# Mutating a minibinder against a DUF2442 domain-containing protein

The target was a bacterial DUF2442 domain-containing protein.

Target sequence: MEWDVIDVKVAGDFALVVRFQDGLQGAVKFSPSFFRGVFTHLANPPEFQKVHVVDGVVTWPGELDLAPDAMYAEIKRSGEWLLN

Starting binder sequence: ELSRREIRERIRRVYERRGIKSSRGYYLYYEDGEPVLVLKSASVMVPMKLAGDEAEMDRRIDEIIRRFDALEAQ

This is the structural model for those sequences.
């Protein structure tokens, strides 16, 4: 799928740079309000830095992931995805 | 039992049926071996466990969307 993620890197405090299978690249930026509920532990930089790709999906340990189709659509539209 | 990819396909189909933009996000994680769908914004966060069979899964996806939209409208 064109929205399969092939690479993810941490870009400073609470941002990611992602590259998709079709060559699209963009940023995912996390506001402080994002880190609630099941996402709370990701406000800890060592935990946030454990991000990786599983089967084209940006994922953290605990099988917590970000929707790749939504990510692709928003990055294609504006170059970045802002998460709250 | 449906795979994560199949679950995402079902979520996408429900979004299409309801006219929801594909850029509207969602989150998945597993709790006790069961998939949990999360919809969230700056002010609202709603989790829902998804069932293993297809018809019940679609119903729960519809339900969490309705719950999320209702809470956002408050």
């Amino acid at each position: 799928m064109e929205w399969d993620v092939i690479d993810v890197k941490v870009a400073g405090d609470f941002a990611l740079v992602v590259r998709f299978q079709d060559g699209l690249q963009g940023a995912v930026k996390f506001s402080p309000s994002f880190f609630r509920g099941v996402f709370t532990h990701l406000a800890n930089p060592p935990e946030f830095q454990k991000v990786h790709v599983v089967d084209g999906v940006v994922t953290w340990p605990g099988e917590l992931d970000l929707a790749p189709d939504a990510m692709y659509a928003e990055i294609k539209r504006s170059g970045e995805w802002l998460l709250n | 039992e449906l795979s994560r990819r199949e679950i995402r396909e079902r979520i996408r189909r429900v979004y299409e049926r309801r006219g929801i933009k594909s850029s509207r996000g969602y989150y998945l994680y597993y709790e006790d071996g069961e998939p949990v769908l999360v919809l969230k914004s700056a002010s609202v966060m709603v989790p829902m466990k998804l069932a293993g069979d297809e018809a019940e899964m679609d119903r729960r996806i519809d339900e969490i969307i309705r719950r999320f939209d209702a809470l956002e409208a408050q």

All structures and binding effects were computed rather than measured, and may be mistaken.

## Step 1: Arg8Phe, Ser23Tyr, Ser41Tyr

In the binder's first helix, Arg8 lay against target Val57 and Pro68 and formed a salt bridge with Asp65. In its loops, Ser23 touched target Ala73 and Glu74, and the Ser41 backbone hydrogen-bonded to target Arg36. Against the running best, still the starting design, the triple mutation likely lost heavily on binding. No reliable bound structure emerged, so the cause could not be traced.

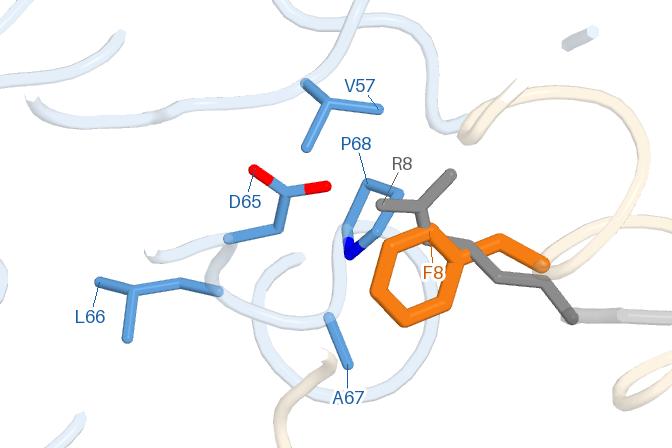
Arg8Phe near target Val57, Asp65 and Pro68, with the old side chain gray, the new one orange and target residues blue. Dashes in these pictures mark polar contacts in a single prediction; the text counts only contacts that most of the models share.

## Step 2: Arg8Phe, Tyr29Ala, Lys40Met

Arg8Phe was combined with mutations in the binder's first and second strands. Tyr29 had touched target Val38 and Leu64, while Lys40 had rested on target Phe34 and Phe39 and hydrogen-bonded to the backbones of Phe34 and Asn84. In simulations of the complex, this variant bound far less favorably than the running best. Its placement was uncertain, and no single mutation could be blamed.

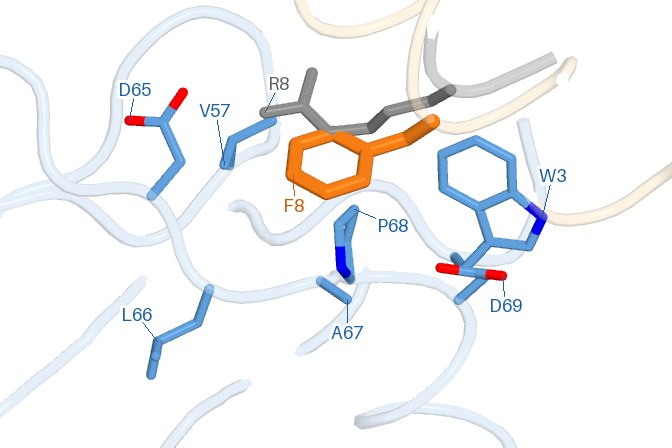
Arg8Phe among target Trp3, Val57 and Asp65 through Asp69.

## Step 3: Lys40Gln

Binder Lys40, which made its backbone hydrogen bonds close to the like-charged target Arg36, was mutated alone. For predicted binding, Lys40Gln was very harmful. The binder had no dependable position on the target. Lysine's reach and charged tip probably mattered more than any repulsion from Arg36.

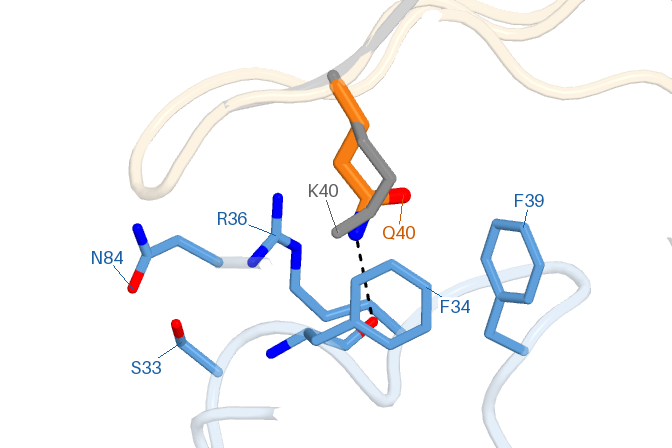
Lys40Gln beside target Phe34, Arg36, Phe39 and Asn84.

## Step 4: Arg5Leu

Arg5, in the binder's first helix, had paired with target Asp4 and hydrogen-bonded to the Asp55 backbone. Against the running best, Arg5Leu likely lost on binding. Leucine made no lasting contact, presumably because a short hydrocarbon side chain could replace neither polar interaction.

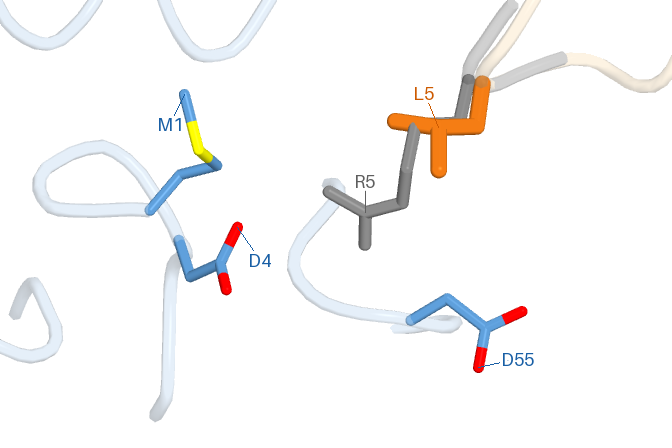
Arg5Leu near target Met1, Asp4 and Asp55.

## Step 5: Tyr27His

Tyr27, on the binder's first strand, had nestled against target Phe34, Phe39 and Leu66. In simulations, the Tyr27His variant bound much less favorably than the running best. No trustworthy complex resulted. A smaller, more polar ring probably suited this hydrophobic patch poorly.

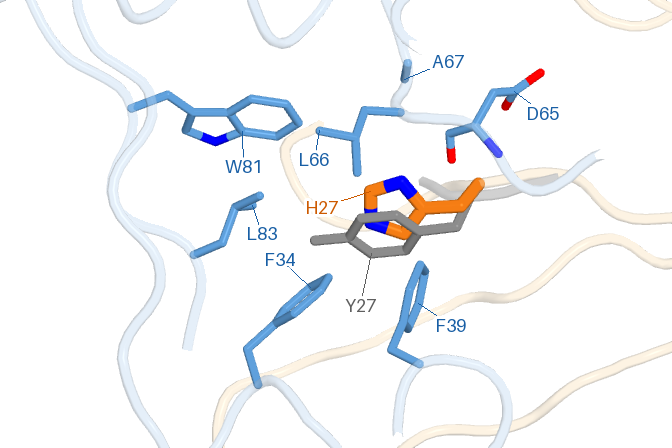
Tyr27His with target Phe34, Phe39, Leu66 and Leu83.

## Step 6: Arg8Phe

Binder Arg8, the salt-bridge partner of target Asp65 and neighbor of Val57 and Pro68, was now mutated alone. For predicted binding, Arg8Phe was highly beneficial, and the variant became the running best.

The ring lay against target Val57, Asp65, Ala67 and Pro68, and binder Arg4 gained packing against target Val54, Val57 and Asp65. This largely nonpolar surface apparently rewarded an aromatic ring more than a salt bridge. The losses in steps 1 and 2 therefore probably involved the accompanying mutations.

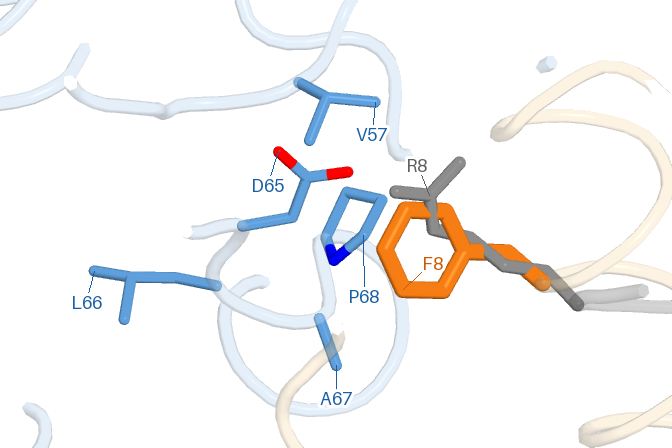
Arg8Phe beside target Val57, Asp65, Ala67 and Pro68.

## Step 7: Arg5Tyr, Arg12Lys

Binder Arg5 and Arg12, on the same helix, had formed salt bridges with target Asp4 and Asp69, respectively. Against the running best, the pair of mutations likely lost on binding. Tyr5 touched target Met1, Trp3 and Asp4 and hydrogen-bonded to Asp4, while Lys12 touched Asp69 without a salt bridge. The added packing seemingly did not repay the lost charge pairing.

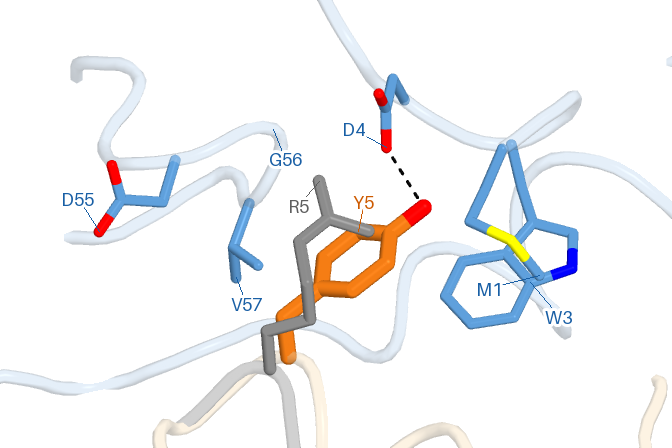
Arg5Tyr near target Met1, Trp3 and Asp4.

## Step 8: Glu1Gly, Tyr29Ala

The binder's terminal Glu1 had no stable target contact, whereas Tyr29 leaned on target Val38 and Leu64. In simulations, the double variant bound far less favorably than the running best. It could not be placed reliably, which left the loss unexplained and the two effects inseparable.

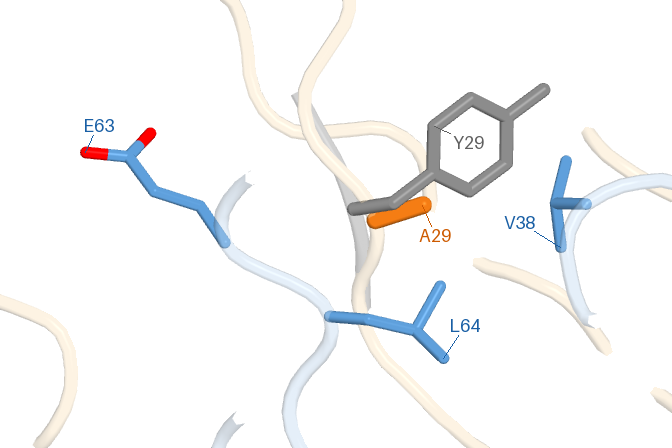
Tyr29Ala beside target Val38, Glu63 and Leu64.

## Step 9: Ser22Ala, Pro47Glu

Binder loop residue Ser22 had only grazed target Asp69, Ala70 and Ala73, and Pro47, in the third strand, had no persistent contact. For predicted binding, the two mutations were beneficial, and both were carried forward. The contacts were unchanged and did not explain the gain. Replacing proline might have favored a regular strand, but neither mutation was tested alone.

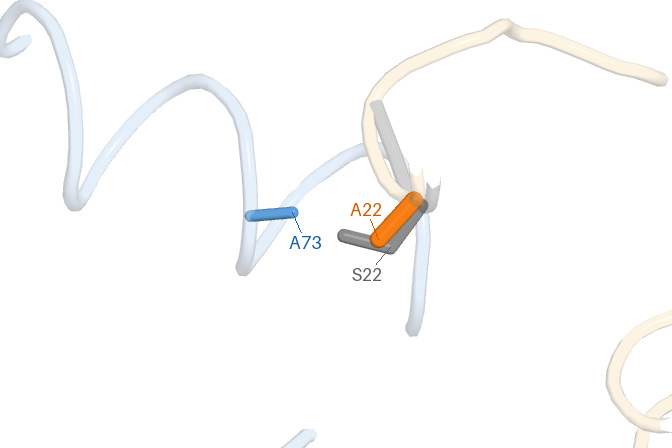
Ser22Ala near target Ala73.

## Step 10: Tyr30Arg

Tyr30, on the binder's first strand, had rested against target Glu63. Against the running best, Tyr30Arg likely tied on binding and was not kept. Arg30 added a salt bridge to Glu63, but binder Arg4 lost its own bridge to that residue, and binder Leu28 lost its packing on target Asp65. The new charge pair apparently just replaced an existing one.

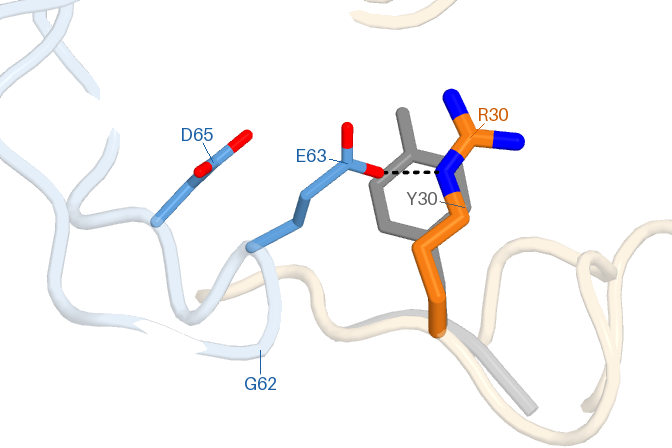
Tyr30Arg with target Gly62, Glu63 and Asp65.

## Step 11: Ser41Asn

Binder Ser41 had hydrogen-bonded through its backbone to target Arg36. In simulations, the Ser41Asn variant bound about as favorably as the running best, and serine stayed. Asparagine preserved the bond, which probably explained the tie, since the side chain took no direct part in it.

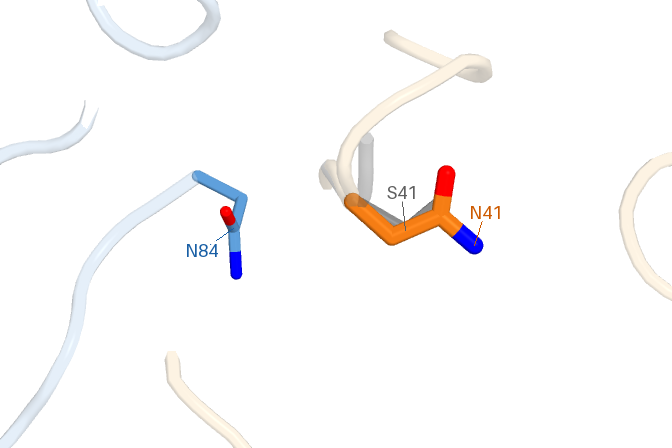
Ser41Asn near target Asn84.

## Step 12: Tyr27Leu, Met45Gln

Binder Tyr27 had covered target Phe34, Phe39, Leu66 and Leu83, and Met45, in the third strand, had touched target Arg36, Gly37 and Phe39. For predicted binding, the combination was harmful.

Leu27 no longer reached Leu83. Gln45 left Gly37 and Phe39, although both it and the backbone of binder Val44 gained hydrogen bonds to Arg36. Reduced hydrophobic coverage plausibly outweighed those bonds, with each mutation's share unknown.

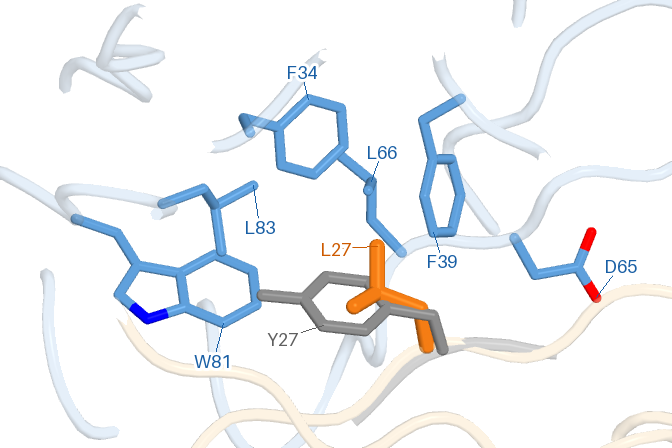
Tyr27Leu among target Phe34, Phe39, Leu66 and Leu83.

## Step 13: Phe8Arg

Binder Phe8, seated on target Val57, Asp65 and Pro68, was returned to arginine. Against the running best, Phe8Arg likely lost on binding by a wide margin. The Asp65 salt bridge returned, but binder Arg4 lost packing on Val57 and Asp65, as did binder Leu28 on Asp65. This mirrored step 6 and suggested that the ring also helped its neighbors settle.

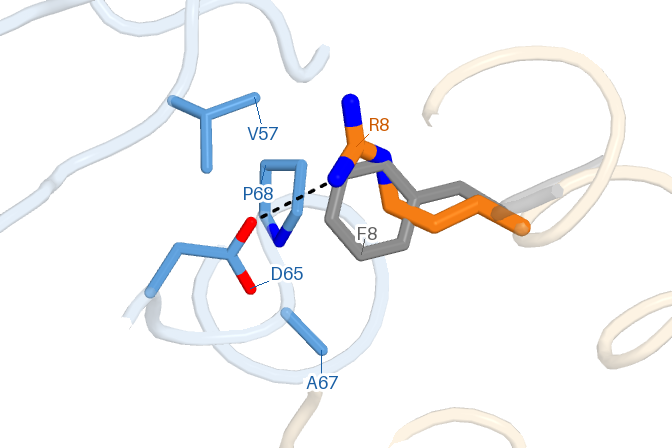
Phe8Arg beside target Val57, Asp65, Ala67 and Pro68.

## Step 14: Ala22Glu, Leu28Met, Val38Ala

Binder Ala22 had skimmed target Asp69, Ala70 and Ala73. First-strand Leu28 had both packing and a backbone hydrogen bond with target Asp65, and the binder's own Val38, in the second strand, had brushed target Phe39. In simulations, the variant bound much less favorably than the running best.

Glu22 touched Ala73, Met28 kept only the backbone bond, and Ala38 lost contact. Binder Met45 also withdrew from target Arg36 and Phe39. Looser packing and an added negative charge near Asp69 could both have contributed.

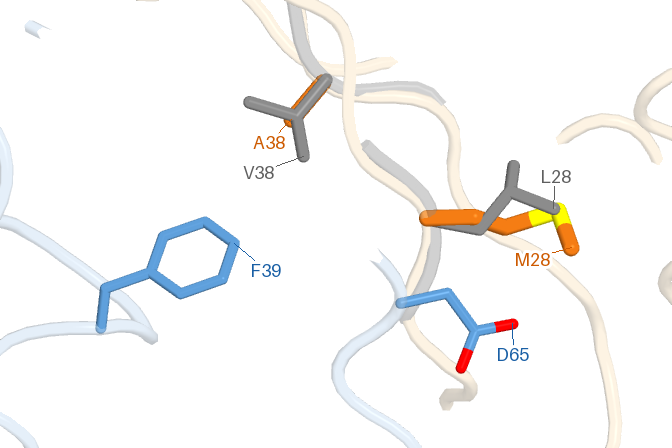
Binder Leu28Met and Val38Ala with target Phe39 and Asp65.

## Step 15: Phe8Arg, Lys40Leu, Ala51Gly

Binder Phe8 had touched target Val57, Asp65 and Pro68, and Lys40 had engaged target Phe34, Phe39 and Asn84. Binder loop residue Ala51 had no regular contact. For predicted binding, the three mutations were severely harmful. No credible bound arrangement appeared. The result agreed with steps 3 and 13, though it isolated no cause.

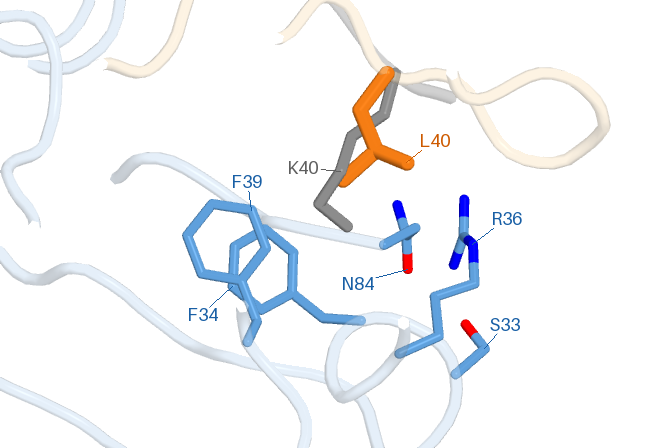
Lys40Leu near target Phe34, Arg36, Phe39 and Asn84.

## Step 16: Arg5Ala, Tyr27Glu, Leu28Met

Binder Arg5 had paired with target Asp4, Tyr27 had covered the hydrophobic patch, and Leu28 had lain along target Asp65. Against the running best, this combination likely lost badly on binding.

Ala5 made no sustained contact, Glu27 lost target Leu66 and Leu83, and Met28 retained only its backbone bond. Binder Arg12 lost its salt bridge to target Asp69, and binder Lys40 its hydrogen bond to target Phe34. Placing a carboxylate against aromatic rings was one plausible cost among several.

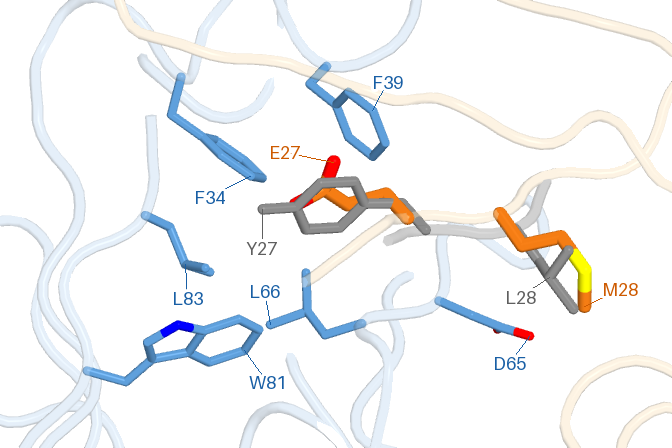
Tyr27Glu and Leu28Met with target Phe34, Phe39, Asp65 and Leu66.

## Step 17: Ala42Leu

Ala42, in a binder loop, had touched target Asn84. In simulations, the Ala42Leu variant bound about as favorably as the running best and was not adopted. Leucine still reached only Asn84, while binder Tyr27 lost target Leu83 and binder Met45 lost target Arg36. The extra bulk seemingly found no new surface to cover.

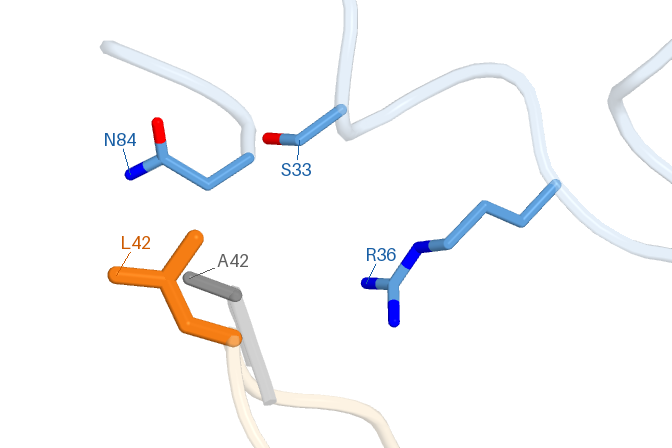
Ala42Leu beside target Ser33, Arg36 and Asn84.

## Step 18: Ser23Pro, Leu28Val, Tyr30Phe

Binder Ser23 had contacted target Ala73 and Glu74, while binder Leu28 and Tyr30 had lain against target Asp65 and Glu63, respectively. For predicted binding, these mutations were very harmful.

Pro23 merely grazed target Asp69 and Ala70, and Val28 kept its backbone bond without the packing. Phe30 stayed on Glu63 and added a backbone hydrogen bond. The packing lost at positions 23 and 28 may have outweighed that addition.

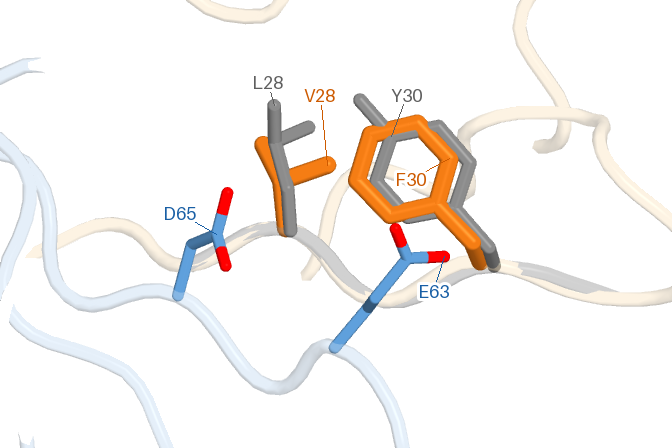
Leu28Val and Tyr30Phe alongside target Glu63 and Asp65.

## Step 19: Gly25Pro, Tyr29Ala, Tyr30Arg

Binder loop residue Gly25 had only faint contact with target Ala70 and Trp81. Binder Tyr29 had touched target Val38 and Leu64, and Tyr30 had touched target Glu63. Against the running best, the triple mutation likely won on binding, and it was kept.

Pro25 settled against target Trp81 and Leu83, Ala29 retained only glancing contacts, and Arg30 formed a salt bridge with Glu63. Proline may have added hydrophobic contact and stiffened the loop, but it was never tested alone. Tyr30Arg had tied by itself and Tyr29Ala had appeared only in losing variants, so the credit belonged to the combination.

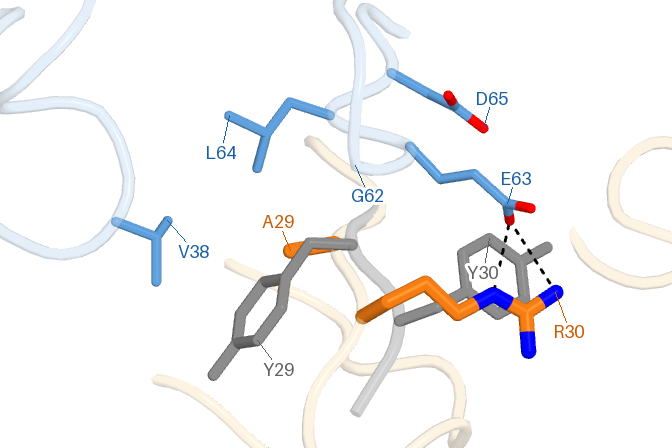
Tyr29Ala and Tyr30Arg near target Val38, Glu63 and Leu64.

## The final design and what the predictions favored

The best design overall carried Arg8Phe, Ser22Ala, Gly25Pro, Tyr29Ala, Tyr30Arg and Pro47Glu. Its predicted binding was far better than the starting design's, and its interface was modelled with confidence.

Final binder sequence: ELSRREIFERIRRVYERRGIKASRPYYLAREDGEPVLVLKSASVMVEMKLAGDEAEMDRRIDEIIRRFDALEAQ

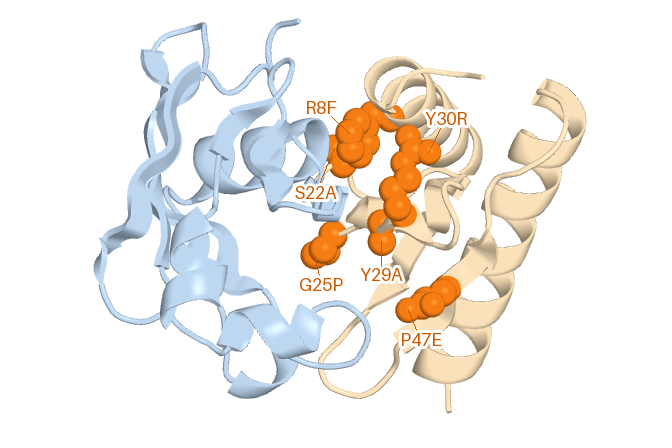
The final complex, with the target pale blue, the binder pale orange and side chains that differ from the start as orange spheres.

The predictions favored aromatic rings at two binder positions: phenylalanine at 8, over target Val57 and Pro68, and tyrosine at 27, over target Phe34, Phe39, Leu66 and Leu83. The backbones of binder Tyr26 and Leu28 paired with target Ala67 and Asp65. With support only from combined mutations, the predictions also favored serine at 23, proline at 25, leucine at 28 and methionine at 45.

Positive side chains were preferred where they had specific partners: lysine at 40 for the target backbone at Phe34 and Asn84, and arginine at 5 for target Asp4. Binder positions 30, 41 and 42 tolerated the single mutations tried. The changes to avoid, by these predictions, were arginine at 8, smaller or more polar residues at 27, and uncharged replacements at 5 or 40.